The target was a PadR family transcriptional regulator from Corynebacterium, or possibly a single domain of it, with the sequence: MGDRSDREFAAWQRVTLPLLLLGEMEIAPGHGYGLAERLVQRGLNPVKGAALYPVLNRLEDDGLATSTWEPGESGPGRKVYHLSPAGAEQLAESRSRFTEFAAIVGGYGQLTAP

The binding site combined a helical surface, bearing Y33, A36, G49, A50 and Y53, with a glycine-rich loop that ran from E73 through P76 into a strand at R78. All structures and effects on binding described here are computed, and are presumably reasonable estimates, but none was measured.

The starting design was a 76-residue minibinder with the sequence: SDIVEKLVEKFRGYPLEDLKELMKIYRAKILKLDEKMHSPKISEDERNEIMFKRERAFSVFDALYKAYKEKEAEEQ

Predicted starting complex, target first:
Amino acid sequence: MGDRSDREFAAWQRVTLPLLLLGEMEIAPGHGYGLAERLVQRGLNPVKGAALYPVLNRLEDDGLATSTWEPGESGPGRKVYHLSPAGAEQLAESRSRFTEFAAIVGGYGQLTAP
Amino acid sequence: SDIVEKLVEKFRGYPLEDLKELMKIYRAKILKLDEKMHSPKISEDERNEIMFKRERAFSVFDALYKAYKEKEAEEQ
């Protein structure tokens, strides 16, 4: 596991972060920190707040996620993000397309020249 | 399970008075982070990092509150 491998994995995660967040919302709604922590529990890299919240905002702006307000007893509350019906449809389509892409990439090790 | 459930399990071993004190500490931390988050002097990236810290502190408080309520009910 070298520096090149770590950078490659980080790049894949960065590009797929919207898909990963939609996937976590499909399992259960969550606060931004909570969604990010679930990714770490799956073995992915920690996500910084500066990367996380712009993506969540964009997902909400695009109608792929919605939010509700959870009032807190210790002060102002938190947004809880939910997968929208449009988000669920997008997730299913993206998951299928990513699986096809991954099969192409992984297949090169098993192909022979014509 | 999620991080809150793991924290609740940890805090179940804490005395009731420790749970009360930690709740006060985390309540104060959340309020201070709210103040920082609304400062006009920070960048949007800095605000998002403070927001992340605030949500983490909220998760700790949620776990403390759950453990406190369970232990409080046991003493009733």
């Amino acid at each position: 596991m070298g520096d090149r491998s770590d950078r490659e994995f980080a790049a894949w995660q960065r590009v797929t972060l919207p898909l990963l967040l939609l996937g976590e919302m499909e399992i259960a709604p969550g606060h931004g920190y909570g969604l990010a922590e679930r990714l770490v529990q799956r073995g992915l890299n920690p996500v910084k707040g500066a990367a996380l919240y712009p993506v969540l905002n964009r997902l909400e702006d695009d109608g792929l996620a919605t939010s509700t307000w959870e009032p807190g007893e210790s002060g102002p509350g938190r947004k809880v993000y939910h997968l929208s019906p449009a988000g669920a449809e997008q997730l299913a389509e993206s998951r299928s397309r990513f699986t096809e892409f991954a099969a192409i990439v992984g297949g090169y090790g098993q192909l022979t020249a014509p | 399970s999620d991080i809150v459930e793991k924290l609740v399990e940890k805090f179940r071993g804490y005395p009731l008075e420790d749970l009360k004190e930690l709740m006060k500490i985390y309540r104060a931390k959340i309020l201070k982070l709210d103040e920082k988050m609304h400062s006009p002097k920070i960048s949007e990236d800095e605000r998002n990092e403070i927001m992340f810290k605030r949500e983490r502190a909220f998760s700790v408080f949620d776990a403390l509150y759950k453990a406190y309520k369970e232990k409080e009910a046991e003493e009733q």

It met the target mainly through its third helix. Binder F52 lay against the helical surface, E49 and E55 hydrogen-bonded to the target backbone, and F58 and D62 engaged the loop and strand.

The first step gave the E49I/F58D variant, which was predicted to bind much like the starting design. On the third helix, isoleucine could not keep the hydrogen bonds from E49 to the backbone of target G49 and A50, while aspartate only grazed the loop that F58 had covered. Binder I30 gained contact with target P76, perhaps in partial compensation. The starting design remained the running best.

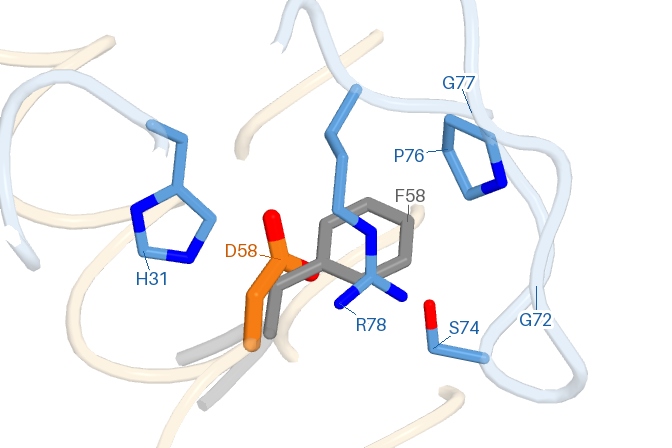
F58D beside target S74, P76, G77 and R78, with the old side chain in gray, the new one in orange and target residues in blue. These views use one predicted model apiece and draw its polar contacts as dashes; the description keeps to bonds found in a majority of the models.

The S1F/E55W variant, set against the running best, was predicted to be a far weaker binder, and no reliable complex emerged. The terminal S1 had scarcely reached target Q41, whereas E55 had hydrogen-bonded to Y53 and to the backbone of G32 and Y33. A bulky indole cannot accept such bonds, making E55W the likelier cause.

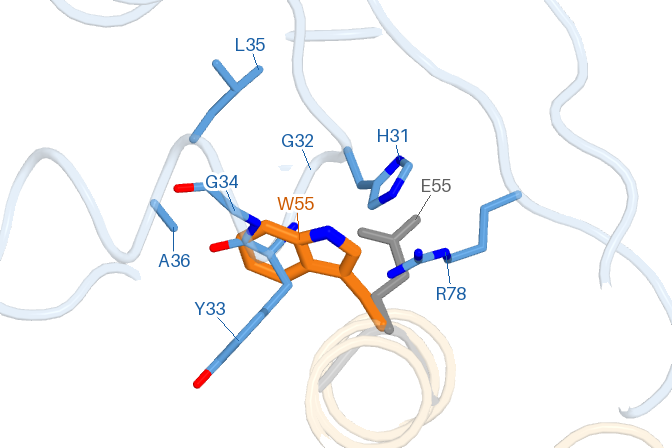
E55W superimposed on the earlier design's pose, near target H31, G32, Y33 and R78.

With N48D, the modelled association deteriorated sharply, leaving no dependable pose. Binder N48 had rested against target Y53. Aspartate is nearly the same size, so the cost may lie in removing water from a charged group beside that ring, although the contacts alone did not explain so large an effect.

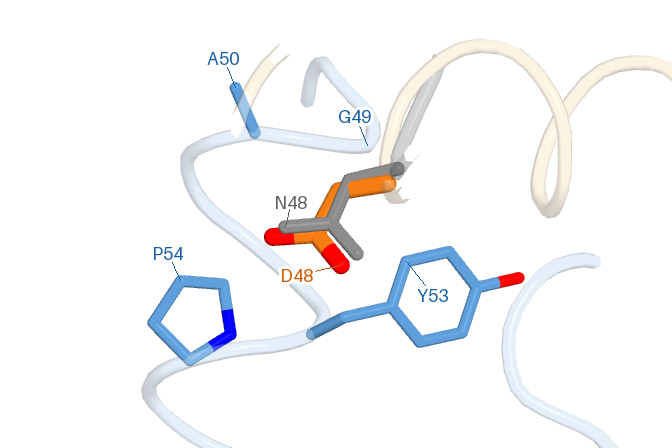
N48D beside target G49, A50, Y53 and P54.

N48G/F58A left the predicted stability of the complex about unchanged, and was not kept. Glycine barely reached target Y53, and alanine retained contact only with R78, while binder I30 met P76 and E55 formed a salt bridge with R78. Since the side chain at binder position 48 could be removed here, N48D had probably introduced something unfavorable.

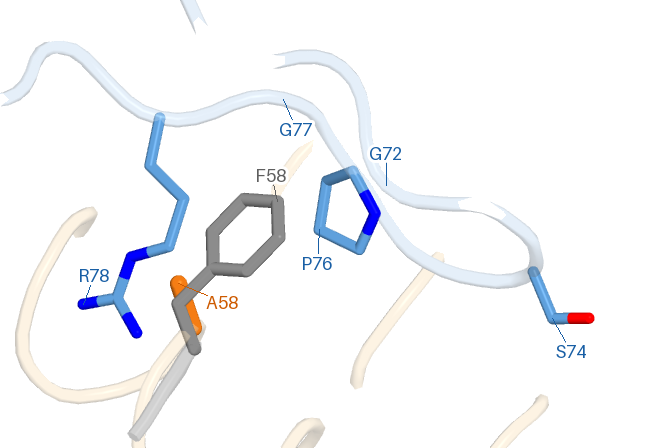
F58A beside target S74, P76, G77 and R78.

Predicted affinity after E55N/F58N was greatly reduced, and the binder could not be placed with confidence. Asparagine shortened and neutralized the side chain that had bonded to target G32, Y33 and Y53, and also replaced the ring lying on the loop. Earlier variants had tolerated small or polar residues at binder position 58, which pointed to the loss of E55.

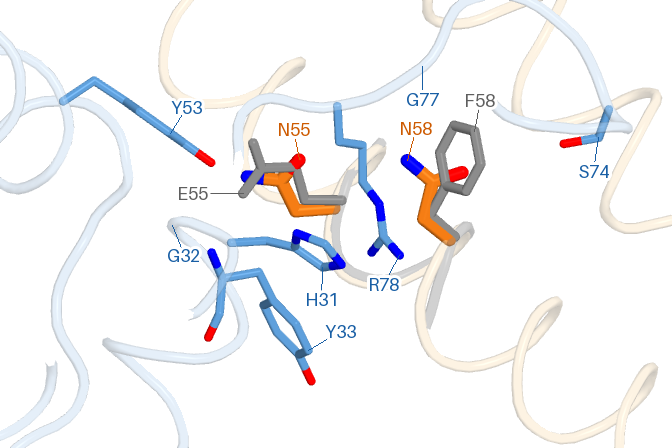
E55N/F58N superimposed on the earlier design's pose, near target G32, Y33, Y53, G77 and R78.

The R56K variant was predicted to be a stronger binder, and it became the running best. Lysine lay against target Y33 as arginine had, preserving a positive charge on a long aliphatic stem beside the ring. The only other change was that binder E55 ceased to pack against Y33, so the contacts offered no clear reason for the gain.

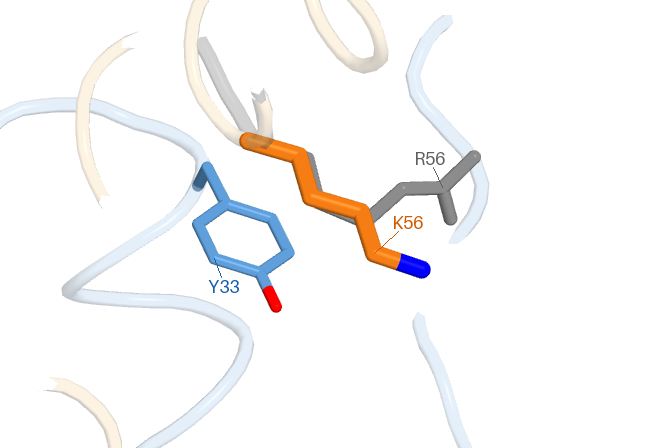
R56K beside target Y33.

The F52I variant, set against this new running best, was a weaker binder in the prediction. Phenylalanine had spanned target Y33, A36, G49, L52 and Y53, whereas isoleucine reached only G49, A50 and Y53. The pose shifted, binder E49 lost its hydrogen bond to target G49, and binder E44 came close to the like-charged target D61. The broad aromatic ring probably filled this patch in a way that a shorter, branched side chain could not.

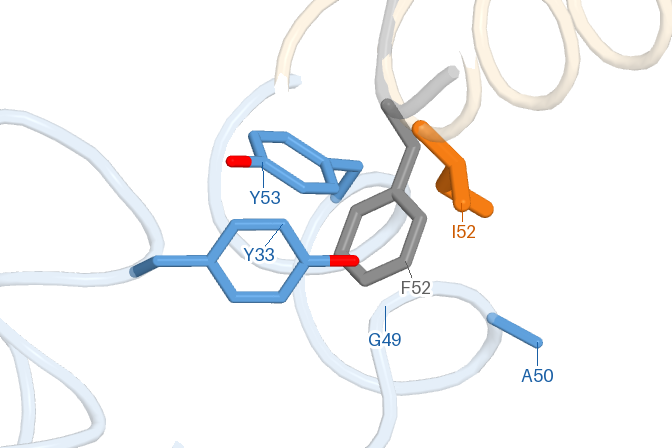
F52I beside target Y33, G49, A50 and Y53, with the old binder superimposed on the new pose.

With E55N/F61H, the computed association became much weaker, and no credible pose was found. Binder F61 had no persistent target contact in the running best, while E55 still bonded to G32, Y33 and Y53. The recurrence of E55N with a different partner suggested that a neutral amide could not stand in for the carboxylate.

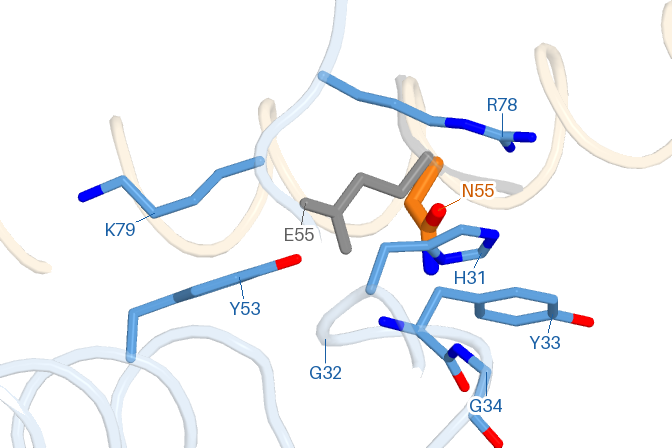
E55N superimposed on the earlier design's pose, near target G32, Y33, Y53 and R78.

D34E/E55Y was predicted to destabilize the complex severely, leaving its geometry unresolved. Binder D34, on the second helix, had only brushed target P76, and glutamate preserved its charge. Tyrosine at position 55 was the more drastic substitution, and its ring presumably fitted poorly where a carboxylate had approached the target backbone.

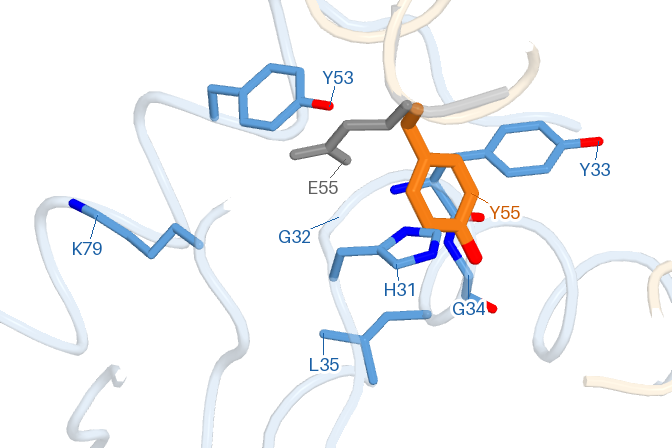
E55Y superimposed on the earlier design's pose, near target H31, G32, Y33 and Y53.

Computed affinity after F58M/K69R was greatly improved, and both substitutions were carried forward. Where phenylalanine had rested on target P76 and R78, methionine lay against G77 and R78. Binder R27 gained a hydrogen bond to the backbone of E73, and F61 came to rest on that same target residue. A flexible side chain may have let the loop settle more closely. Neither lysine nor arginine at position 69 made steady contact, but the gain could not be assigned to either substitution alone.

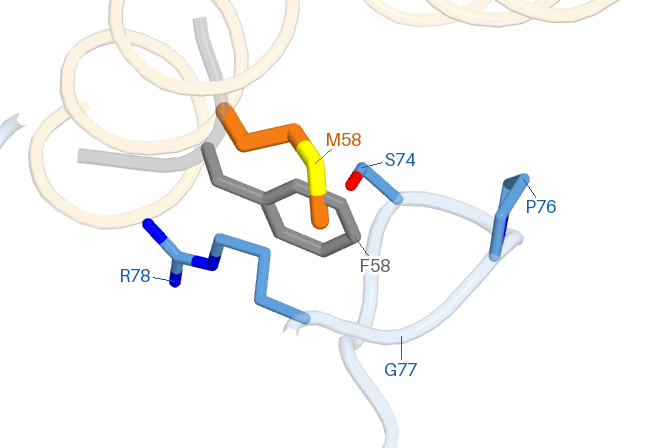
F58M beside target S74, P76, G77 and R78.

The D34Y/M58I variant was predicted to bind about as well as the running best, and did not replace it. Tyrosine gave up the contact of binder D34 with target P76, which I58 and I30 now covered. Binder R27 and R54 lost their hydrogen bonds to the loop backbone, while F61 moved from target E73 to G75. The loop thus seemed to accept more than one packing arrangement.

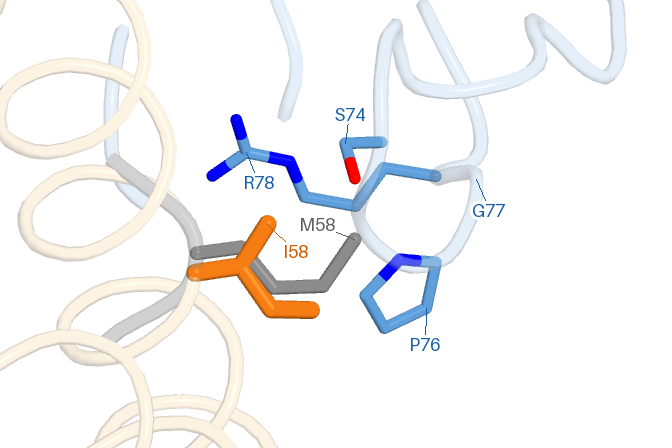
M58I beside target S74, P76, G77 and R78.

The R27K/E55D variant, set against the running best, was predicted to be an equivalent binder, and was not adopted. Lysine lay against target S74 in place of arginine's hydrogen bond to E73. The shorter aspartate lost the bonds to the G32 and Y33 backbone, but kept the one to Y53, packed against Y33 and R78, and made a backbone hydrogen bond with R78. A carboxylate at binder position 55 therefore appeared to matter more than its exact reach.

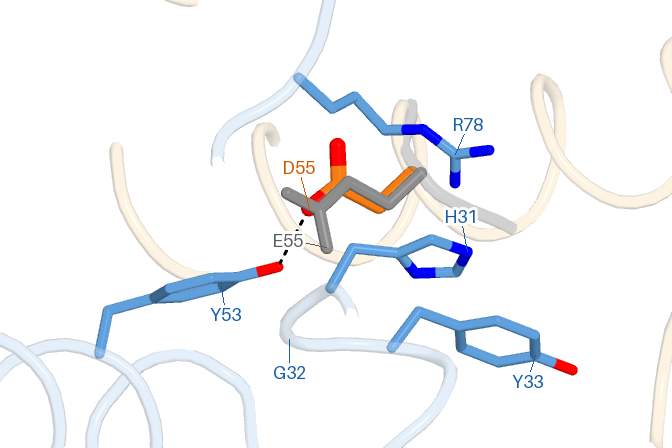
E55D beside target H31, G32, Y33, Y53 and R78.

With D34L/E49K, the predicted association deteriorated greatly, and no trustworthy pose remained. Binder D34 had lain against target P76, and E49 had bonded to the backbone of G49 and A50. The earlier E49I variant had tolerated losing those bonds, so a positive charge near target K48 was a more plausible cause, though D34L could have contributed.

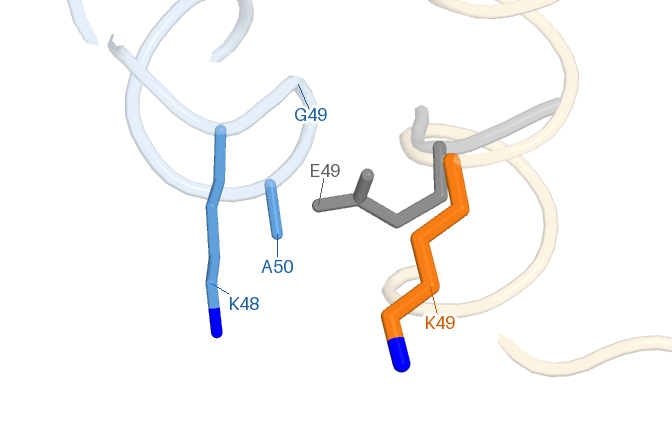
E49K superimposed on the earlier design's pose, near target K48, G49 and A50.

R54M/Y65L stabilized the modelled complex, and this variant became the running best. Methionine gave up the hydrogen bond from binder R54 to the backbone of target G77 and only grazed P76, while leucine kept tyrosine's contact with E73. Binder I30 and M58 now packed against P76, and E49 against K48. Closer nonpolar packing on the loop, or the removal of a positive charge near target R78, may have helped, but the substitutions were not tested separately.

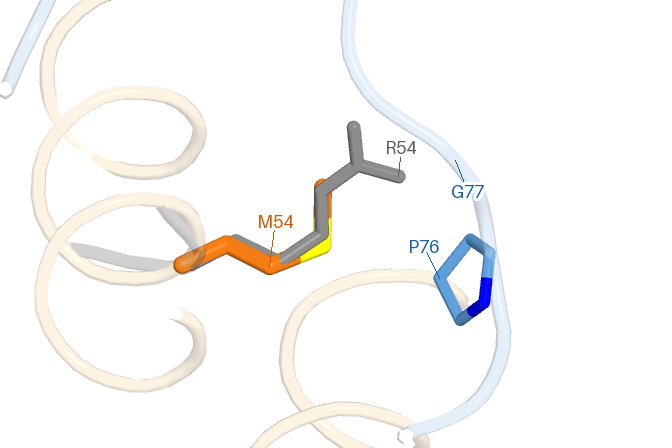
R54M beside target P76 and G77.

Expected affinity after A67V was essentially unchanged, and alanine was retained. Neither residue at this position on the third helix made lasting contact with the target, so the added bulk presumably had nothing there to engage.

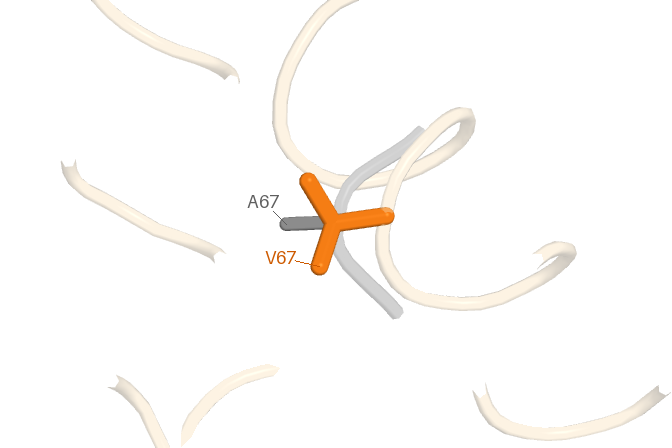
A67V, with no target residue close enough to be drawn.

The E55R/R69S variant was predicted to be a far weaker binder than the running best, with no well-defined pose. Binder E55 had bonded to target G32, Y33 and Y53 and lain against H31 and R78, so arginine would put a hydrogen-bond donor in place of an acceptor and a positive charge beside another. Serine also removed the salt bridge that binder R69 had by then formed with target E73. Both changes could have contributed.

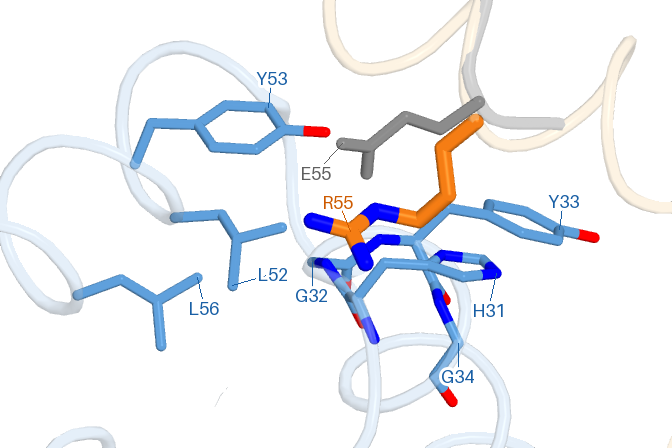
E55R superimposed on the earlier design's pose, near target H31, G32, Y33 and Y53.

The best design overall carried R54M/R56K/F58M/Y65L/K69R. It had a confidently modelled interface and was predicted to bind far better than the starting design. Its sequence was: SDIVEKLVEKFRGYPLEDLKELMKIYRAKILKLDEKMHSPKISEDERNEIMFKMEKAMSVFDALLKAYREKEAEEQ

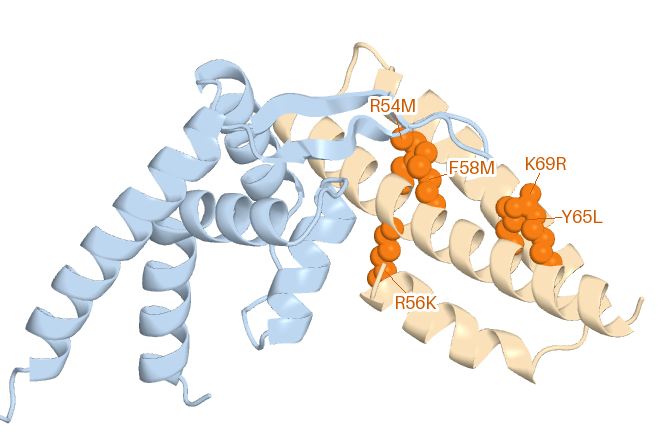
The final complex, with the target in pale blue, the binder in pale orange and the side chains that differ from the start as orange spheres.

Taken together, the predictions favored a third helix anchored by an aromatic ring at binder position 52, against the patch between target Y33 and Y53, and by a carboxylate at position 55, able to hydrogen-bond to Y53 and nearby backbone. Every variant lacking that carboxylate lost its pose, although each also carried a second substitution. Lysine was preferred to arginine at position 56, beside target Y33.

Along the target loop, the best design placed nonpolar I30, M58, F61 and L65 against the stretch from E73 to R78, with D62 paired to R78 and R69 to E73. This region accepted more variation, and the gains involving M54, M58, L65 and R69 were supported only in pairs. The predictions argued against aspartate at binder position 48, isoleucine in place of the ring at 52, bulky, neutral or basic residues at 55 and, less certainly, a positive charge at 49.